# Side-chain changes in a helical minibinder against NifX

The chosen site on NifX, a bacterial protein associated with the nitrogenase molybdenum-iron cofactor, posed a problem of mixed chemistry. Small nonpolar side chains on two helices and a proline-rich loop offered surface to bury but few polar anchors. Alongside them lay a strand bearing histidine and lysine, and further charges nearby. A binder had to cover the nonpolar patches without leaving polar groups buried and unpaired.

Target sequence: MKVAFATQDLKRVDAHFGWAKNIAIYDVDPDGHRFVEAVEFDGDLKEDGNEDKLAPKIEAIKDCAILYVAAIGGSGAARVVANNIHPMKVTQPEEISDLLGKLQAVLAGTPPPWLRKALAKGQERVLDFEE

Starting binder sequence: NKKEKKIEIRIITFIIEFLRDIMKKLAEKAEKGEISEEEFDKIFEAILELQPEFFELLIELLQQ

Structure prediction before any mutation:
């Protein structure tokens, strides 16, 4: 399943979703994880002041099951959840590698039902796409 | 106690699932205008603070 991380340095989850310089995307299963891509966003937000600045970020993570953030605003959170993406807040900067290891432990053990479904769905979509 | 740990894991996974279901319902209400922005922000922020704690407990129990 795909998991997104809001990050400034591609190493830690330390960014507010609205201001993240990067979103790092990994594919995760119980046995391992794999870097998929990093999507860079313009950190210069001084022009136009549009509330649609989140739309490119939502589009980039549209097929992810989880979004790890240091912070997220209410309207951003509602849009993320409406796209069936689960926002997870870290209370302090945490390394992406550590979060991936923790998530793998949950997936290999007794994952909540929604994570089991997300894992199974992610595997089905990959197989369908490779036809 | 290892038998009690299995029960604790099931309770924690249920709580995590329940908190997610609440997030989804809150987002649906916000989209329909059935909840104010202020009410949404208060409840959603509380869930965002609580859910990671339950994930940490789950991980701790699984790693013993």
């Amino acid at each position: 399943m795909k998991v997104a991380f809001a990050t400034q340095d591609l190493k830690r989850v330390d960014a507010h979703f609205g201001w993240a310089k990067n979103i790092a995307i990994y594919d995760v299963d119980p046995d391992g994880h794999r870097f998929v891509e990093a999507v860079e966003f313009d950190g210069d937000l001084k022009e136009d002041g549009n509330e649609d600045k989140l739309a490119p970020k939502i589009e980039a993570i549209k097929d992810c099951a989880i979004l790890y953030v240091a912070a997220i605003g209410g309207s951003g959170a509602a849009r993320v959840v409406a796209n069936n993406i689960h926002p997870m807040k870290v209370t302090q900067p945490e390394e992406i590698s550590d979060l991936l290891g923790k998530l793998q432990a949950v997936l290999a053990g007794t994952p909540p039902p929604w994570l089991r479904k997300a894992l199974a769905k992610g595997q089905e979509r990959v197989l369908d796409f490779e036809e | 106690n290892k038998k009690e740990k299995k029960i604790e894991i099931r309770i924690i996974t249920f709580i995590i699932e329940f908190l997610r279901d609440i997030m989804k319902k809150l987002a649906e209400k916000a989209e329909k205008g059935e909840i104010s922005e202020e009410e949404f922000d208060k409840i959603f922020e509380a869930i965002l603070e609580l859910q990671p704690e339950f994930f940490e407990l789950l991980i701790e129990l699984l790693q013993q």

All structures and effects described here were computed, so a prediction, rather than an assay, decided each outcome.

The 64-residue binder used two helices. Helix 1 ran from the target's T110–W114 loop past H86 to V81, and helix 2 returned from G74 across P87–K89 to K102 and V106. Below, residues numbered up to 64 belong to the binder and higher numbers to the target. Each variant was compared with the parent sequence, meaning the best design at that point.

## Variant 1: E17A, E49P, Q51G

Predicted affinity was much lower with E17A, E49P and Q51G together. The variant could not be placed reliably on the target, so only the old contacts were known. On helix 1, E17 had lain against target P113 and W114 and hydrogen-bonded to the W114 backbone. On helix 2, Q51 had hydrogen-bonded to H86, while E49 only grazed K89. Alanine and glycine cannot make these side-chain bonds, and proline and glycine both tend to weaken helices, so several causes were plausible.

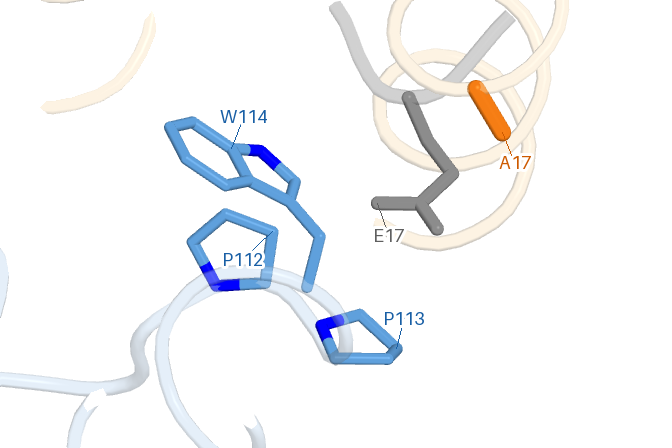
Binder mutation E17A near target P112, P113 and W114, with the old side chain gray, the new one orange and target residues blue. Only one of the repeated predictions is pictured each time, with dashes for its possible hydrogen bonds; the text follows the consensus of the predictions, so the two can differ.

## Variant 2: E17V, A27W, F55Y

The combination of E17V, A27W and F55Y was predicted to be severely damaging. Again no dependable binding arrangement emerged. Valine removed the polar group that had reached the W114 backbone, and tryptophan put a large ring where A27 had met target V81. Tyrosine added a hydroxyl where F55 had rested among nonpolar M88, V106 and L115. Lost bonding, crowding or a buried hydroxyl could each have contributed.

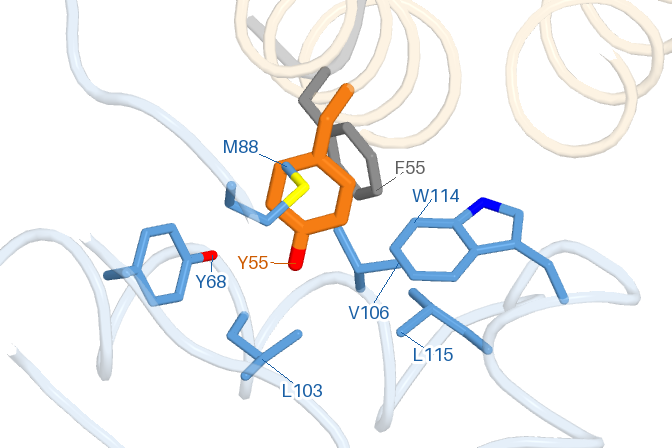
F55Y beside target Y68, M88, L103, V106, W114 and L115.

## Variant 3: E49P

On its own, E49P was expected to reduce affinity. The glutamate's marginal contact with target K89 disappeared, as did the contact of M23 with P87, although K24 gained a hydrogen bond to N84 and E56 settled against K102. Since E49 had made so little contact, proline probably acted by disturbing helix 2, perhaps together with the loss of a negative charge near K89. The effect was smaller than in variant 1, suggesting that the other mutations there had added to the harm.

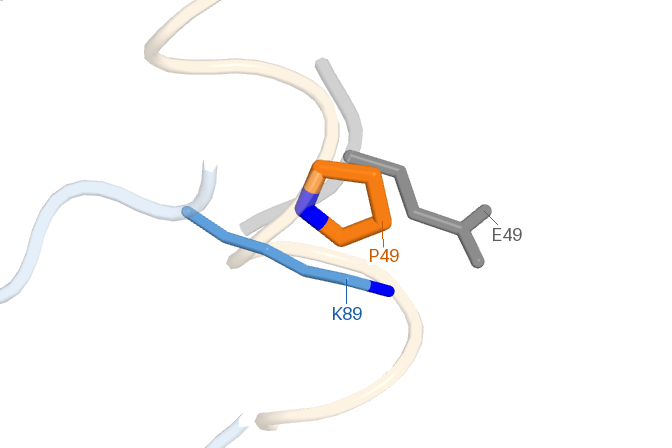
E49P next to target K89.

## Variant 4: T13V, E17Q, Q51D

With T13V, E17Q and Q51D, predicted affinity fell sharply. The modelled complex was too uncertain to interpret. Valine kept the shape of T13, which had touched target T110 and P112, and glutamine kept the length of E17. Aspartate shortened and charged the side chain that had bonded to H86. That made Q51D a reasonable suspect, but this variant could not separate the three.

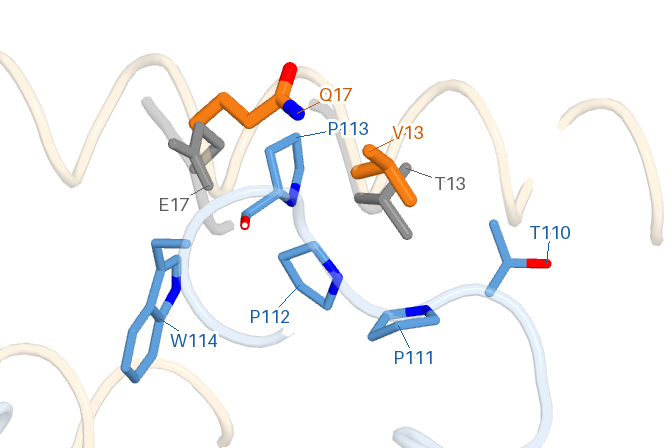
E17Q and T13V near target T110 through W114, with the variant superimposed on the parent's pose.

## Variant 5: L48P, E49D, I59H

Introducing L48P, E49D and I59H into helix 2 was expected to reduce affinity greatly. No credible placement of the binder was found. L48 had covered target P87 and K89, so proline there threatened both a contact and the helix. Histidine brought a polar ring to where I59 had met K102 and V106, while E49D shortened a peripheral side chain. The blame could not be apportioned.

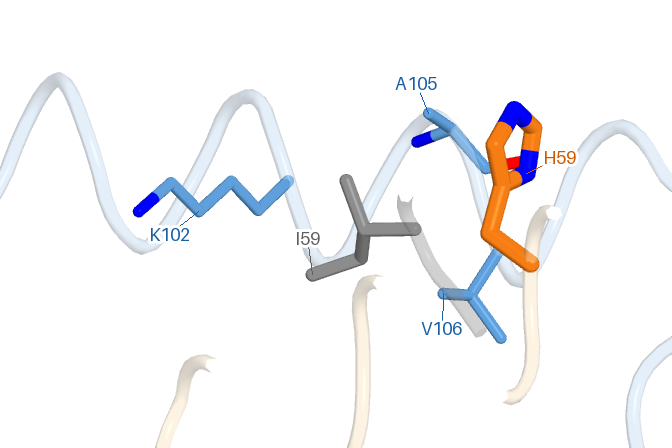
I59H beside target K102, A105 and V106.

## Variant 6: K24M, F44W

The pair K24M and F44W was predicted to be damaging. Methionine touched target V81, as lysine had. Tryptophan kept the contacts of F44 with A77 and V81 but lost P87, and new contacts of Q51 with M88 and E56 with K102 did not compensate. The larger ring may have fitted less well between the target's helix and strand, although a cost from K24M could not be excluded.

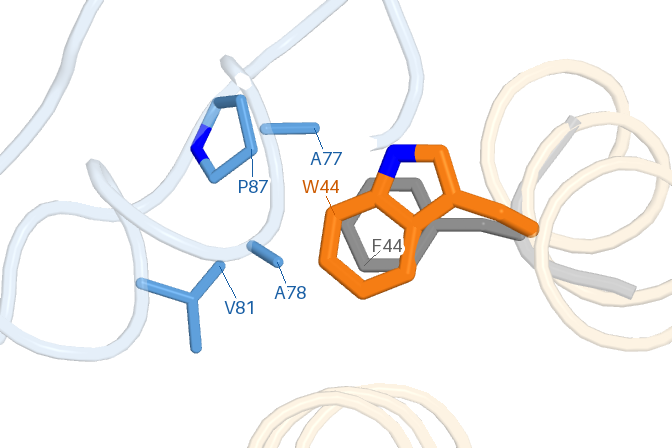
F44W among target A77, A78, V81 and P87.

## Variant 7: E45D, I59V

Predicted affinity was higher with E45D and I59V. Both shortened side chains on helix 2 lost contacts: D45 gave up the salt bridge to target K89, and V59 kept K102 but no longer reached V106. Elsewhere, R20 gained a hydrogen bond to N84, E56 lay against K102, and L58 reached P112. The local losses did not explain the improvement, which may have come from a small resettling of the binder. This variant became the parent sequence.

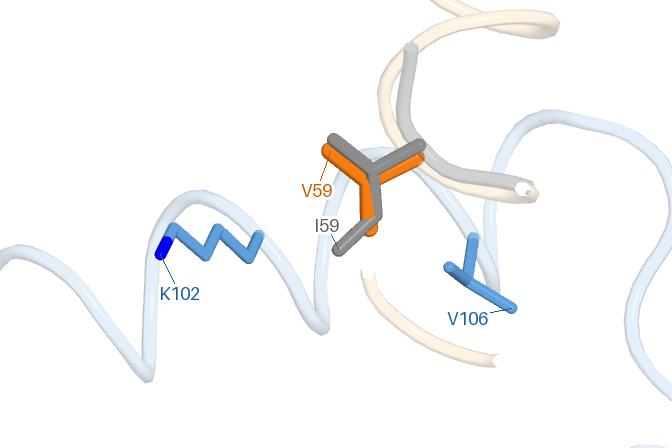
I59V next to target K102 and V106.

## Variant 8: Q63R

Q63R, at the end of helix 2, was expected to enhance affinity. Glutamine had only brushed target A105, whereas arginine lay along K102, and F55 gained a contact with L103. Because arginine and lysine are both positive, the benefit more likely came from the longer side chain's reach or from better seating of the helix than from charge pairing. The mutation was carried forward.

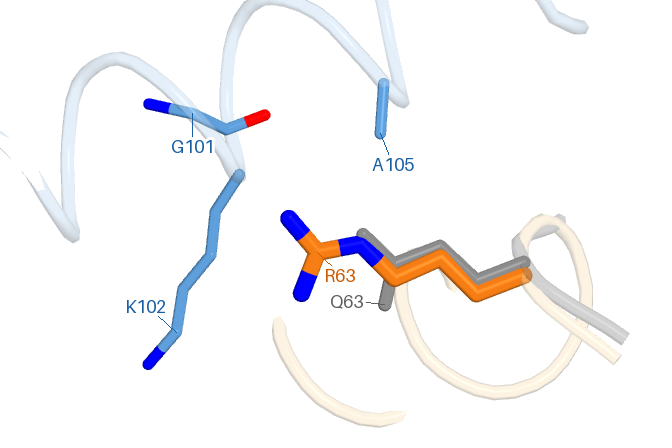
Q63R near target G101, K102 and A105.

## Variant 9: E17R

The charge reversal E17R was predicted to be tolerated, with essentially no change. Arginine still touched target P113 but lost W114 and the hydrogen bond to its backbone. Meanwhile I16 gained W114 and L58 lost P112. Neither the negative charge nor the hydrogen bond appeared essential here, perhaps because I16 made up part of the loss. The parent sequence was retained.

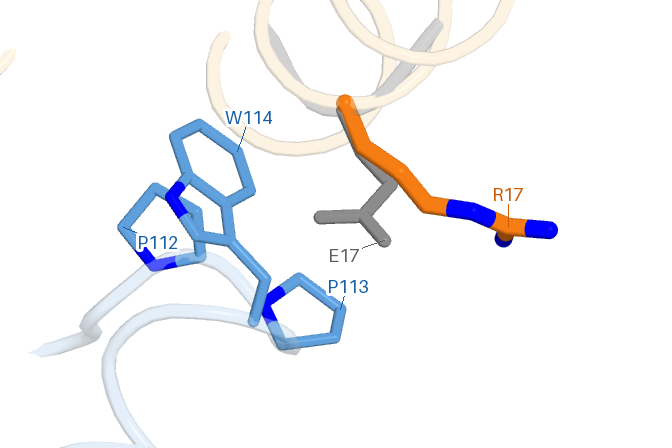
E17R beside target P112, P113 and W114.

## Variant 10: E17Q, R20H, A27V

Three helix 1 mutations, E17Q, R20H and A27V, were together predicted to be advantageous. Q17 preserved the glutamate's contacts, including the bond to the target W114 backbone. H20 stayed against H86 and W114 and added a hydrogen bond to H86. V27 extended the alanine's contact with V81 to A78 and A82. In addition, M23 reached V81 and K24 bonded to N84, while L58 lost P112. The new histidine bond and the wider nonpolar coverage were both plausible sources of the gain. All three mutations entered the parent sequence.

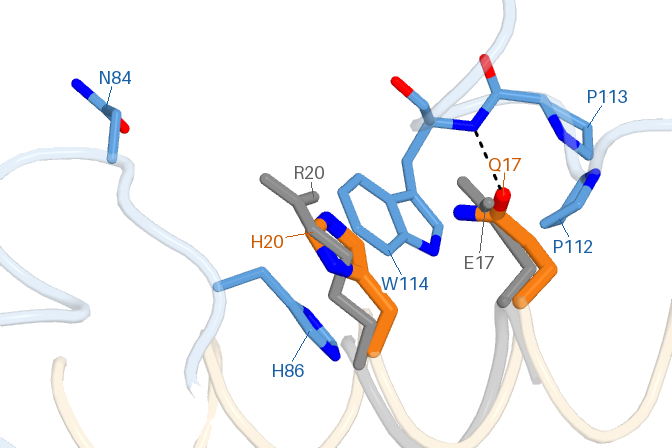
E17Q and R20H with target N84, H86, P112, P113 and W114.

## Variant 11: D41E

Predicted affinity was about the same after D41E. The extra methylene turned a glancing contact with target G74 into a fuller one. Glycine offers no side chain to pair with a carboxylate, which may explain why this contact at the rim added so little. The mutation was not kept.

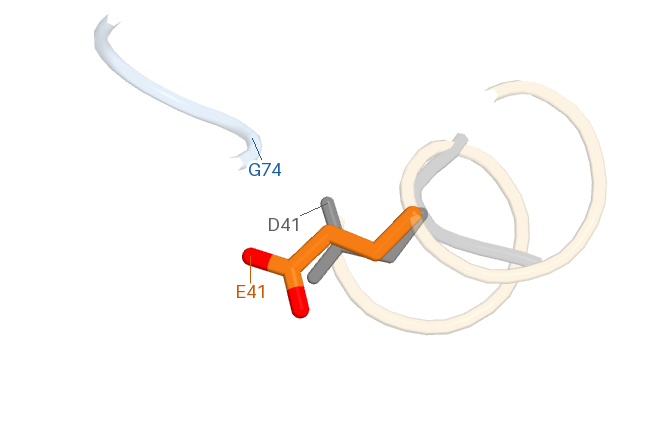
D41E next to target G74.

## Variant 12: I16F, V27I, R63K

Combining I16F, V27I and R63K was expected to reduce affinity substantially. F16 reached target M88 and W114 as well as P112, but I27 lost A82 and M23 lost V81. Arginine 63 had by then been only skimming G101, K102 and A105, and lysine made no lasting contact. The two bulkier side chains may have pushed helix 1 out of its fit, though none of the mutations was isolated.

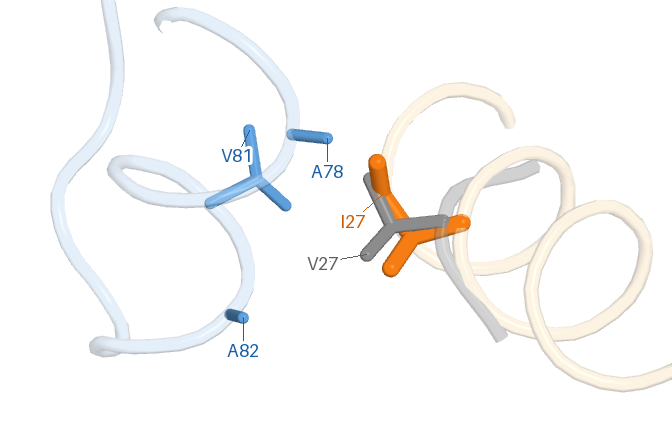
V27I beside target A78, V81 and A82.

## Variant 13: T13V

T13V was predicted to be tolerated, leaving affinity roughly unchanged. Threonine in this parent touched target P112, and valine touched both P112 and T110, so the hydroxyl seemed dispensable. With E17Q already accommodated, this pointed further to Q51D as the problem in variant 4, although the parent had since changed. T13 was retained.

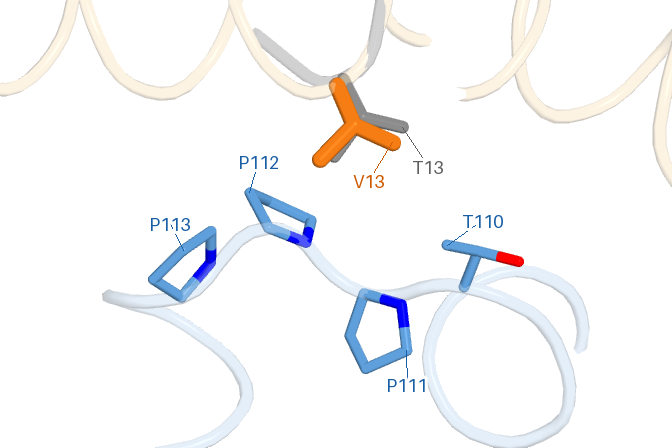
T13V along target T110, P111, P112 and P113.

## Variant 14: I9V, Q17L, L62A

A large drop in predicted affinity followed I9V, Q17L and L62A. V9 still touched target T110. L17 kept P113 but lost W114 and its backbone bond, and A62 met A105 instead of V106. The K24–N84 bond and the V27–A82 contact also went, despite gains by Q51, L58 and V59. Since E17R had lost the same W114 bond without penalty, that loss alone was an unlikely explanation. Uncovering V106 at position 62, or placing leucine by a polar backbone, may have mattered more.

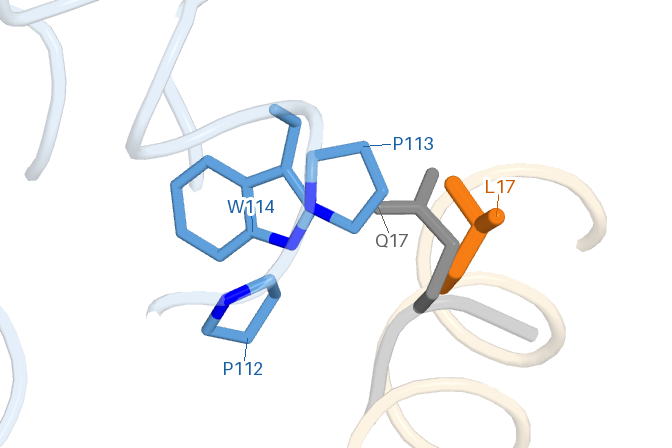
Q17L near target P112, P113 and W114.

## Variant 15: I16L, K24N, A30L

The helix 1 mutations I16L, K24N and A30L were expected to enhance affinity. L16 kept the contact with target P112. N24 gave up the lysine's bond to N84 and only grazed V81, while L30 just reached A78. Elsewhere, T13 regained T110, L48 met K89, and Q51 bonded to the P87 backbone, though M23 lost V81. The mutated residues' own contacts explained little, so the benefit may have been indirect, through a better-seated binder. This variant became the parent sequence.

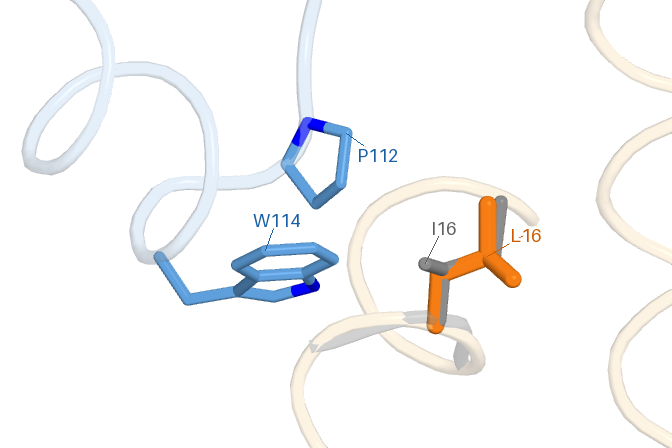
I16L beside target P112 and W114.

## Variant 16: P52V, V59L, R63K

Predicted affinity was lower with P52V, V59L and R63K on helix 2. V52 added target K89 to the proline's contact with T91, and L59 added V106 to the valine's contact with K102. However, K63 made no persistent contact, and E56 no longer lay against K102. Poorer coverage around K102 may have outweighed the additions, or removing P52 may have altered the helix's path. The parent sequence stood.

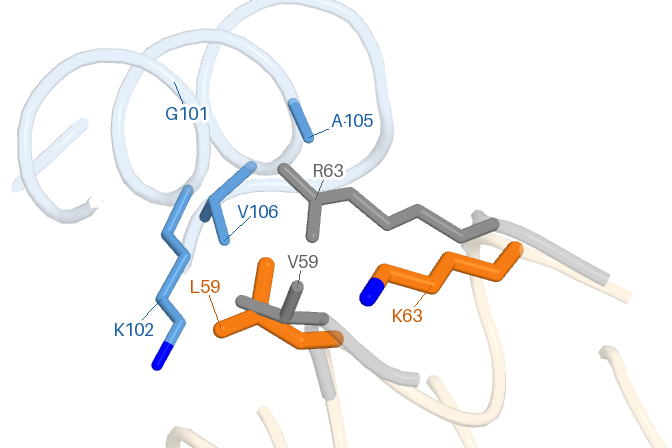
V59L and R63K near target G101, K102, A105 and V106.

## Final design

The best design was variant 15, which carried I16L, E17Q, R20H, K24N, A27V, A30L, E45D, I59V and Q63R. Its predicted affinity was much higher than that of the starting binder, and its interface was modelled with confidence.

Final binder sequence: NKKEKKIEIRIITFILQFLHDIMNKLVEKLEKGEISEEEFDKIFDAILELQPEFFELLVELLRQ

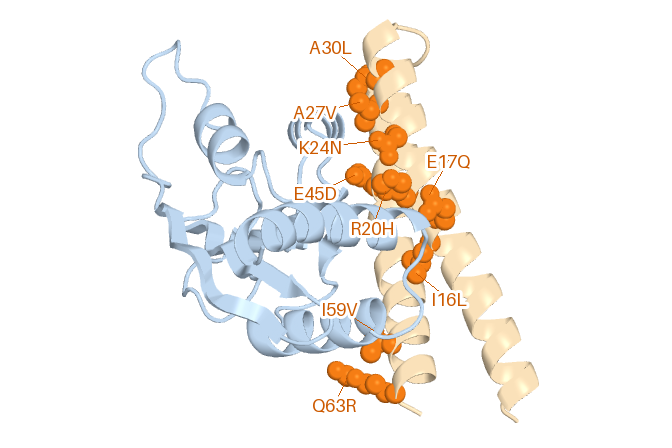
The whole final complex, with the target pale blue, the binder pale orange and side chains that differ from the start shown as orange spheres.

## What the predictions favored at this site

The predictions favored a nonpolar core of closely fitted side chains. Binder F40, F44 and V27 covered the target's G74–V81 helix, and M23, F44 and L48 met P87. F55 sat among M88, L103 and V106, with L58 and L62 also covering V106. I9, T13 and L16 lined the loop at T110 and P112, where valine served as well as threonine at position 13.

The favored polar groups had specific partners. H20 and Q51 hydrogen-bonded to target H86, and Q51 also reached the P87 backbone. Acidic E49 and E56 paired with K89 and K102, whereas the original salt bridge from position 45 was dispensable. Position 17 accommodated long polar side chains of either charge or none. Arginine was preferred to glutamine at position 63, and both variants with lysine there fared worse.

The clearest change to avoid was proline at position 49. On the weaker evidence of combined mutations, the predictions also disfavored proline at 48, shortening Q51 or L62, and enlarging the side chains at 16, 44, 55 and 59, or at 27 beyond valine. Additional contacts did not reliably raise predicted affinity, and a good fit along both helices appeared to matter more.